Edits to a nanobody against a Gimesia TfoX C-terminal domain protein

The surface this nanobody covers is mostly helical, with a patch of small and aliphatic side chains bordered by glutamines and charged loop residues. It belongs to a TfoX C-terminal domain-containing protein from Gimesia, and the sequence used may be just one domain. All structures and binding changes here are computed by a model that assesses predicted interfaces; none is measured.

Target sequence: MAADALQDSIPIEKLRNLGPKSAHWLQQVGIRTCGDLKQTGAVAAYLLVKQQQTRCSLNLLYALQGALTGVHWNQLTEKTRQQLRAEARSE

Starting nanobody: QVQLVESGGGVVQTGDSLMLSCTVSGHTFSRAVIGWFRQTPRKQREFVAAIDWTDGSTIYGNSVKGRFTVSRDNAKNMVYLRMNSLKPEDTAVYFCAVGPAVGNLAPEPIMYIYWGQGTQVTVSS

Predicted starting complex, target first:
């Protein structure tokens, strides 16, 4: 209960699945805390970063989703990964 | 799937009013911001106005403040730009765009992920 409020203020560089490079990329688009990431969502955050970073891959998308749900990105189901990829495609 | 369609552009006279519309559909952002930008052939894209889809808060570029009003109709998936007291300097292609709300509304184009095709507004003397 109380830990949820503290979790929102946690800096993005402290979240699991995210290394220093990806944290830096997120900060450049205004995503500085766990709360910012929760409000933005994994797909939207990935798309913002991808607009600016040529090295950005789908691994970031999976890492962001895992960070939000409290699991390591390699534990995401294939169904979840497919849903994330579908949402990330623009027409 | 994501579609932004501007309409309402045209040729008007100095001092006239004009209303642009933007239909926004297909995005999955939990909280969206819709912005209006404009561009002439020799200049960088200029921020005009933005509106938070959820709470209706707005920001305006300095060159249009007091003359332009952005508004939304959630039921119709529409955002409007009412332009009053038009000047020849307002002549441009006007674009609507949608991005996720990240903190406060941002006038920066990089905060917008999907863009419409644009509609021409020409203000003659």
């Amino acid at each position: 209960m109380a830990a949820d409020a503290l979790q929102d203020s946690i800096p993005i560089e402290k979240l699991r699945n995210l290394g220093p490079k990806s944290a830096h990329w997120l900060q450049q688009v205004g995503i500085r805390t766990c709360g910012d990431l929760k409000q933005t969502g994994a797909v939207a955050a990935y798309l913002l970063v991808k607009q600016q970073q040529t090295r950005c891959s789908l691994n970031l998308l999976y890492a962001l989703q895992g960070a939000l749900t409290g699991v390591h990105w390699n534990q995401l189901t294939e169904k979840t990964r497919q849903q994330l990829r579908a949402e990330a495609r623009s027409e | 799937q994501v579609q932004l369609v501007e309409s309402g552009g045209g040729v008007v006279q100095t001092g006239d009013s004009l209303m642009l519309s933007c239909t926004v559909s297909g995005h999955t952002f939990s909280r969206a911001v819709i912005g209006w930008f404009r561009q002439t052939p020799r200049k960088q894209r200029e921020f005009v106005a933005a509106i938070d889809w959820t709470d209706g808060s707005t920001i305006y570029g300095n060159s249009v403040k007091g003359r332009f009003t952005v508004s939304r109709d959630n039921a119709k998936n529409m955002v409007y730009l009412r332009m009053n007291s038009l000047k020849p300097e307002d002549t441009a292609v006007y674009f609507c765009a949608v991005g996720p709300a990240v903190g406060n509304l941002a006038p920066e184009p990089i905060m917008y992920i999907y863009w419409g095709q644009g509609t021409q507004v020409t203000v003659s003397s």

Numbering runs sequentially along each chain, without an antibody scheme. At the start, the binder's CDR3 makes most of the contacts. Its P100 rests on target T40, A44 and L48, its I113 on L47 and L48, its V102 on G30 and its M111 on V29. The backbones of binder A101 and I110 hydrogen-bond to target Q39 and Q51, respectively. In CDR1, F29 lies against target A44 and S30 bonds to the backbone of target Q39, while framework Q1 touches target E91. Each mutant carries one edit to the binder and is compared with the best design so far.

1. What does F29I, in CDR1, do to the complex? Predicted binding is weaker. The phenylalanine lies against target A44, but with isoleucine the model cannot place the binder reliably, so the new contacts are unknown. Isoleucine branches right next to the backbone, and that shape may suit this spot poorly. F29 stays.

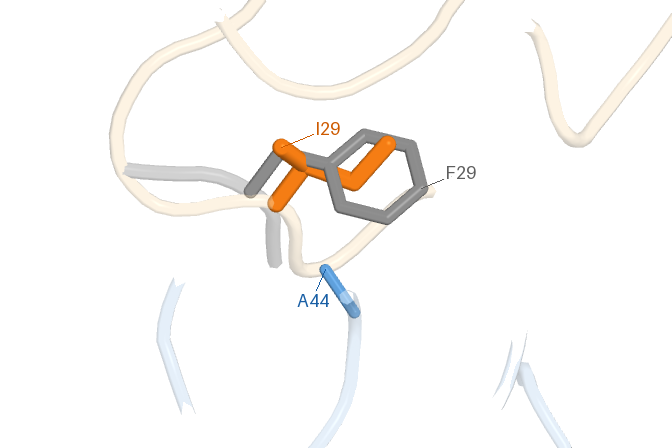
F29I beside target A44, with the old side chain in gray, the new one in orange and target residues in blue. Only one of the repeated predictions is pictured each time, with dashes for its possible hydrogen bonds; the description keeps to bonds found in a majority of the models.

2. How does L105R, in CDR3, fare? It is predicted to destabilize the complex. The leucine has no consistent contact with the target. Arginine hydrogen-bonds to the backbone of target Q28, and binder I110 picks up target Q52, but the new positive charge sits close to target R32. Repulsion plausibly outweighs the gains, and the edit is dropped.

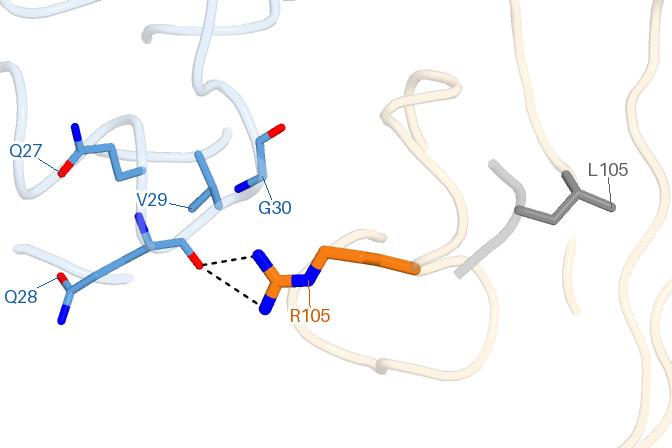
L105R with target Q27, Q28, V29 and G30, the old binder laid onto the new pose.

3. What follows from G103V, in the same loop? Predicted binding is much weaker. The glycine makes no lasting contact, and the valine mutant has no dependable pose. A branched, nonpolar side chain may restrict the loop or sit badly near the charged target residue D36, though no contacts are available to test either idea. The starting design is retained.

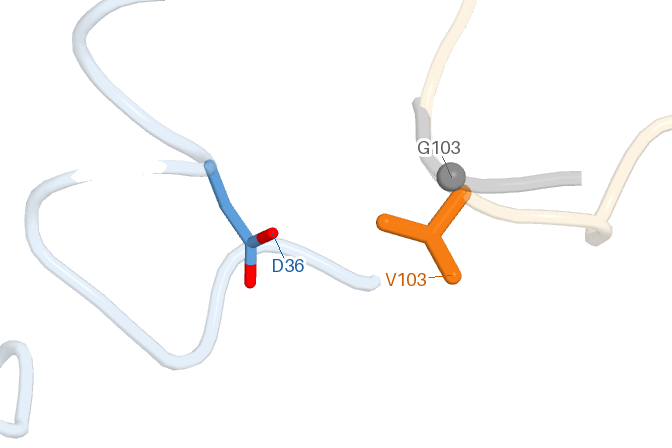
G103V near target D36.

4. What is the effect of I113Y, late in CDR3? The edit is predicted to destabilize the complex severely. Isoleucine fits against target L47 and L48, an aliphatic side chain on an aliphatic patch, whereas tyrosine leaves the binder's placement uncertain. Its rigid ring is probably too large for the space. I113 stays.

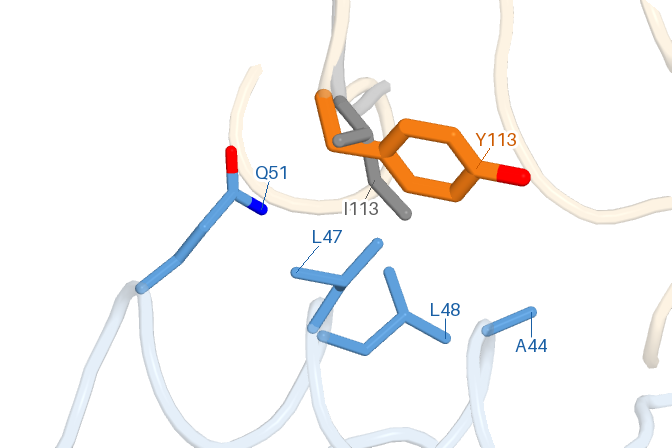
I113Y with target A44, L47, L48 and Q51, the mutant laid onto the earlier design's pose.

5. How does Y114H, one residue along, compare? Predicted binding is essentially unchanged. The tyrosine only grazes target L47 and S90. Histidine lies against target E91 and hydrogen-bonds to it, and binder T28 also bonds to E91 through both backbone and side chain. These additions bring no clear gain, perhaps because exposed polar groups are already well satisfied by water. The edit is not adopted.

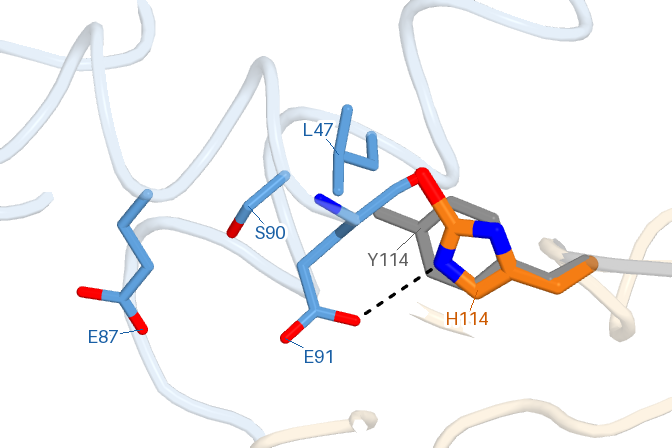
Y114H with target L47, E87, S90 and E91.

6. What happens with I113V in CDR3? The complex is predicted to be less stable. Valine still touches target L47 and L48, and binder I110 gains contact with target Q52. With one carbon fewer, however, valine probably covers the two leucines less completely. Together with the tyrosine mutant, this suggests a narrow size preference, and isoleucine remains.

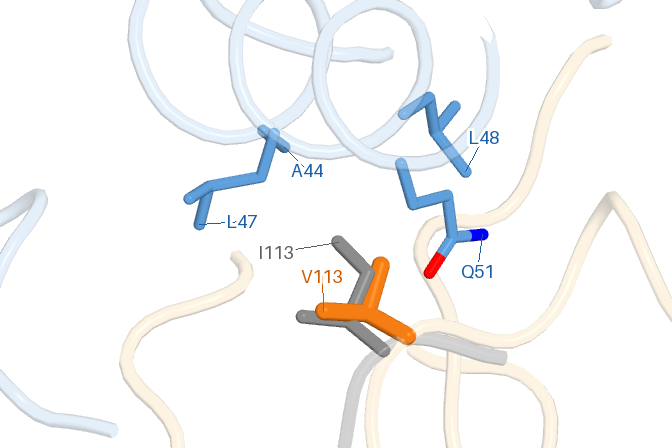
I113V with target A44, L47, L48 and Q51.

7. What does I110M, also in CDR3, change? Predicted binding is stronger. Isoleucine contributes a backbone hydrogen bond to target Q51. Methionine keeps that bond and lays its side chain against target V29 and Q52, while binder Y114 gains contact with target E91. The longer, flexible chain seems to reach surface that isoleucine leaves uncovered. This mutant becomes the best design so far.

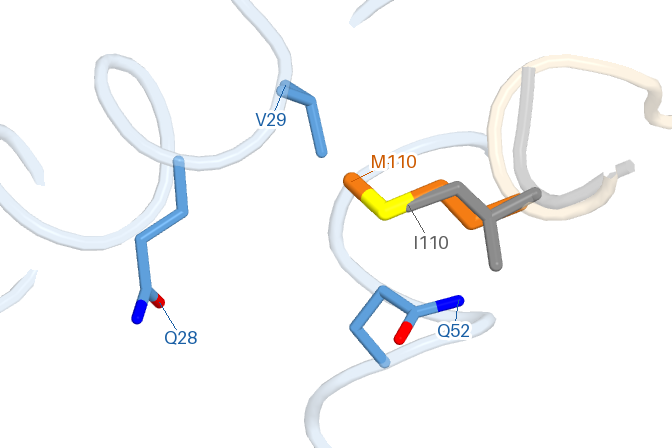
I110M with target Q28, V29 and Q52.

8. How does G103R fare in the design carrying M110? It is predicted to stabilize the complex. Where glycine offers no steady contact, arginine forms a salt bridge with target D36 and lies along both D36 and R32. Elsewhere, binder Q1 meets target E91, the backbone of binder V102 bonds to target Q39, and binder Y114 bonds to target S90. The new charge is close to target R32, but pairing with D36 apparently more than compensates. R103 is carried forward alongside M110.

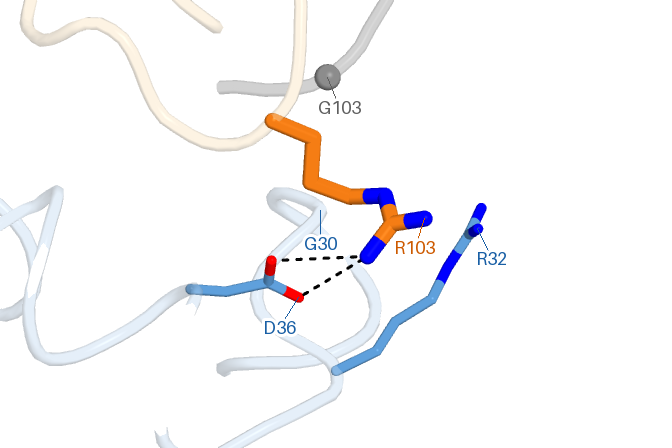
G103R with target G30, R32 and D36.

9. What comes of R103L at that same position? Predicted binding becomes far weaker. Leucine cannot replace the salt bridge to target D36, and no reliable pose emerges. Losing the charge may not be the whole explanation, since glycine also lacks it and still supports a pose. Taken with valine, leucine suggests that branched hydrophobic side chains are unsuited to this charged edge. R103 stays.

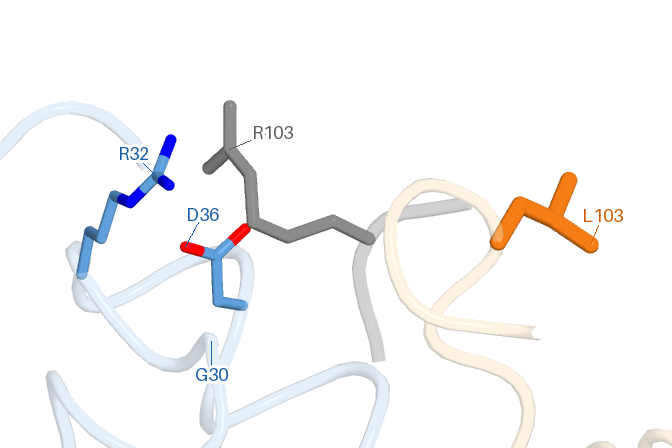
R103L with target G30, R32 and D36, the mutant laid onto the earlier design's pose.

10. What does T28H do in CDR1? Predicted binding stays about level. In the best design so far, the threonine touches target E87 and hydrogen-bonds to it. Histidine keeps the contact without the bond, and binder Y114 loses its bond to target S90. Neither bond appears to contribute much, and T28 is retained.

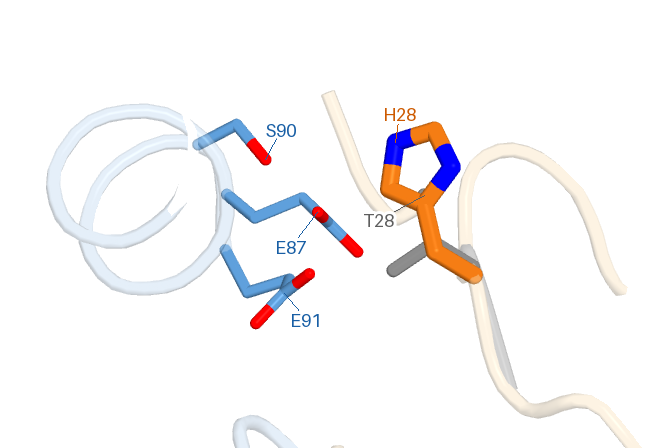
T28H with target E87, S90 and E91.

11. How does Y114F, in CDR3, turn out? The predicted stability of the complex hardly moves. Removing the hydroxyl removes the hydrogen bond to target S90, and the remaining ring rests on target E91. As in the previous mutant, the bond to S90 looks dispensable. The edit is set aside.

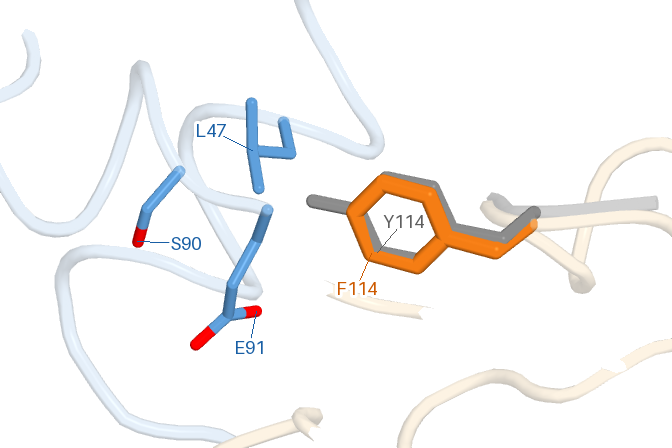
Y114F with target L47, S90 and E91.

12. What is the result of P100V, early in CDR3? Predicted binding is weaker. Proline sits on target T40, A44 and L48, while valine keeps T40 and L48 but misses A44. Binder V102 gains contact with target D36, yet binder S30 and A101 lose their hydrogen bonds to target Q39, and binder T28 loses its bond to target E87. Proline's ring probably both fills the patch and holds the loop in a shape that supports nearby bonds. P100 stays.

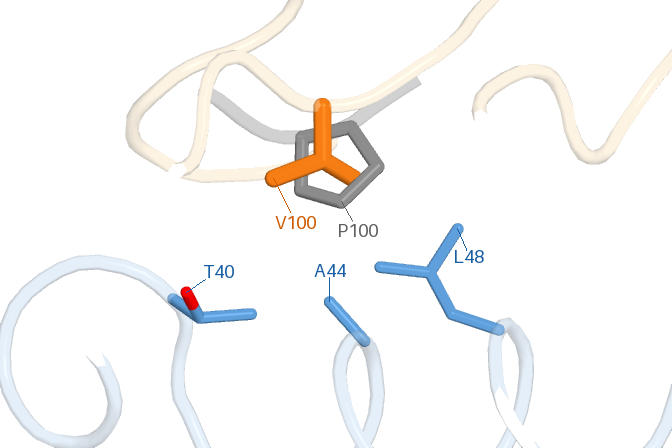
P100V with target T40, A44 and L48.

13. How does F29L, in CDR1, compare? There is no appreciable change in predicted binding. Leucine only brushes target A44, which binder I113 now contacts. Binder R103 gains a bond to the backbone of target G30 but packs less against D36, and binder V102 loses its contact with target I31 and its bond to Q39. These shifts seem to balance. An aromatic ring is thus not essential, and isoleucine's earlier result may reflect its branching, although it was tried in a different background. F29 is kept.

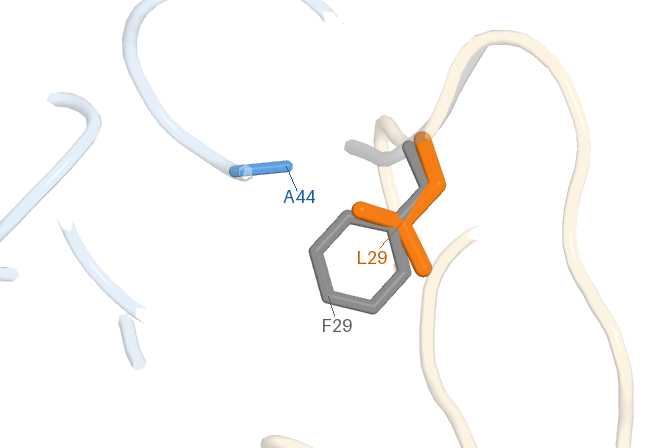
F29L beside target A44.

14. What does Y114K do in CDR3? The edit is predicted to stabilize the complex. Tyrosine's bond to target S90 gives way to lysine lying against target E91. Binder V2 replaces Q1 against E91, and binder T28 bonds to it through backbone and side chain, while binder V102 loses its contacts with target I31 and Q39. Histidine and phenylalanine also touch E91 with no predicted gain, and the histidine mutant has the same T28 bonds, so those contacts alone do not explain the result. Lysine's positive charge may suit the acidic surroundings, though no salt bridge is seen. K114 joins M110 and R103 in the best design so far.

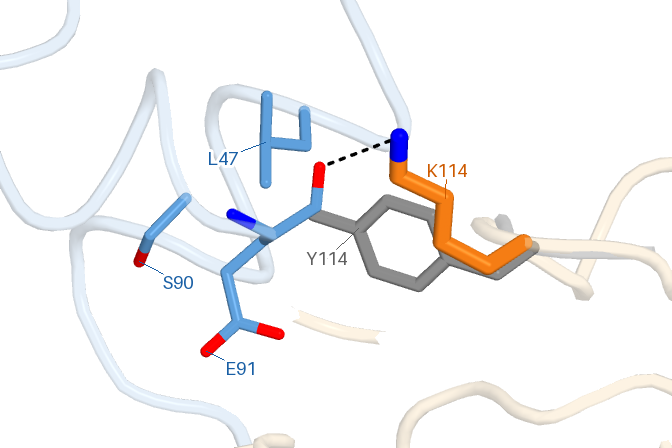
Y114K with target L47, S90 and E91.

15. How does L105R fare in this updated design? Predicted binding is much weaker. The leucine now lightly touches target V29 and G30. Arginine lies on V29 and again bonds to the backbone of target Q28, but it again comes close to target R32. With binder R103 also near R32, crowding of positive charges may explain the larger penalty. L105 stays.

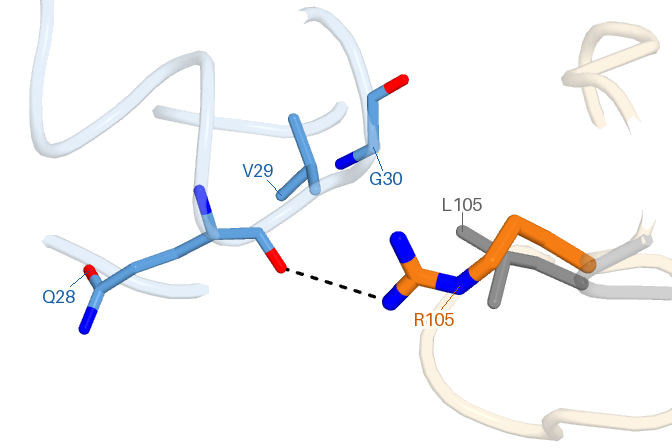
L105R with target Q28, V29 and G30.

16. What follows from Y112W in CDR3? It is predicted to destabilize the complex greatly. The tyrosine hydrogen-bonds to target Q51 through its backbone, and the tryptophan mutant cannot be placed with confidence. That contact does not explain the loss, since tryptophan has the same backbone. The larger ring might disturb the loop's own fold. Y112 is retained.

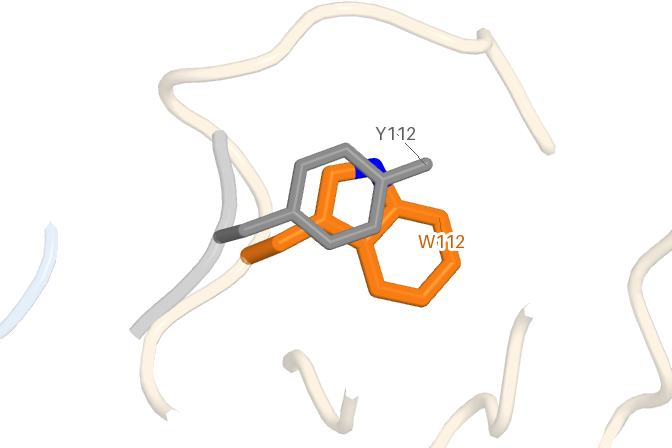
Y112W, with no target residue close enough to be drawn.

17. What is the effect of I113W, next along the loop? Predicted binding is far weaker. Isoleucine's contact with target L47 and L48 gives way to an uncertain pose. Tryptophan, like tyrosine, probably overfills a site that valine underfills. I113 stays.

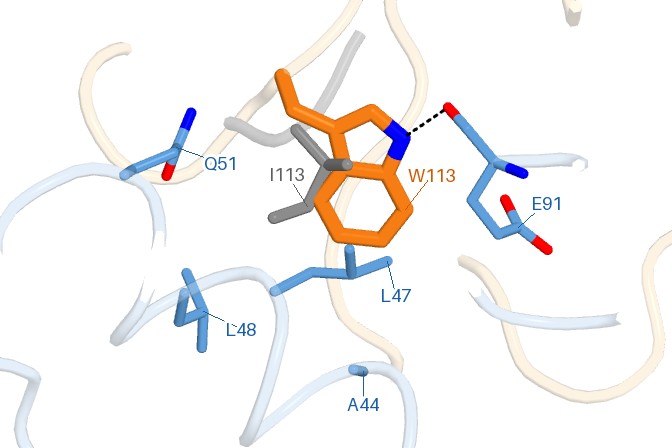
I113W with target A44, L47, L48, Q51 and E91.

18. How does T28S, in CDR1, turn out? Predicted binding is much the same. Threonine now bonds to target E91 through its backbone and its hydroxyl, and serine does likewise. The extra methyl group of threonine seems to matter little, and the edit is not carried forward.

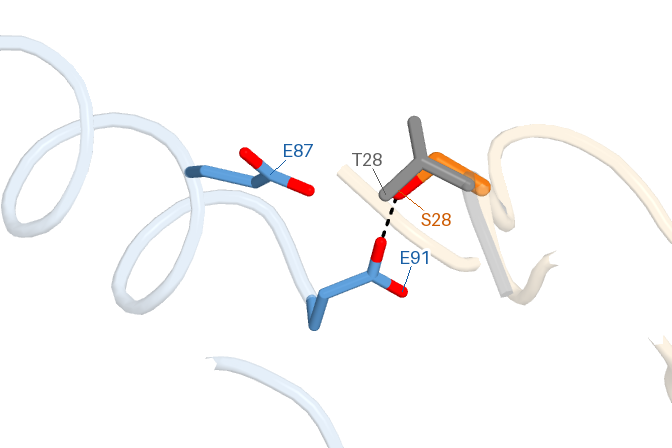
T28S with target E87 and E91.

The best design overall carries I110M, G103R and Y114K. Its predicted binding is much stronger than that of the starting nanobody, and its interface is modelled with confidence.

Final nanobody: QVQLVESGGGVVQTGDSLMLSCTVSGHTFSRAVIGWFRQTPRKQREFVAAIDWTDGSTIYGNSVKGRFTVSRDNAKNMVYLRMNSLKPEDTAVYFCAVGPAVRNLAPEPMMYIKWGQGTQVTVSS

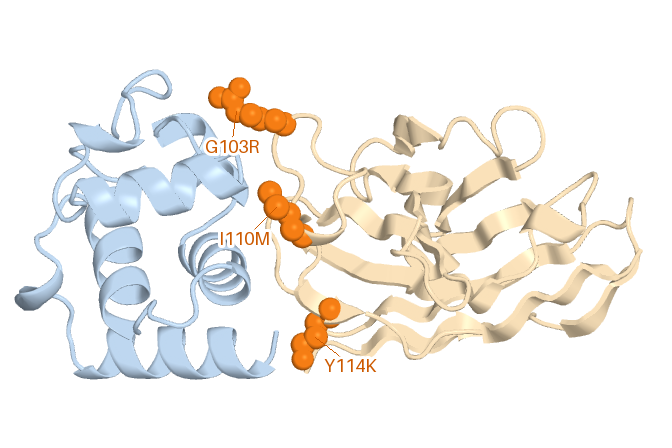
The final complex, with the target in pale blue, the binder in pale orange and the side chains that differ from the start as orange spheres.

At the center of this surface, the predictions favor closely fitted nonpolar side chains: binder P100 on target T40, A44 and L48, and binder I113 on target L47 and L48. Methionine is favored over isoleucine at binder 110, where it reaches target Q52, while binder M111 covers target V29 and L48. Binder 29, beside target A44, accepts phenylalanine or leucine. Hydrogen bonds frame this core, from binder S30 and A101 to target Q39 and from the backbones of binder 110 and 112 to target Q51.

At the edges, the predictions favor positive charge near acidic residues, with arginine at binder 103 pairing with target D36 and lysine at binder 114 beside target E91. Binder 28 tolerates threonine, serine or histidine. The predictions argue against arginine at 105, which approaches target R32 without an acidic partner, and against valine or leucine at 103. They also disfavor isoleucine at 29, valine at 100, tryptophan at 112, and either valine or a large aromatic ring at 113.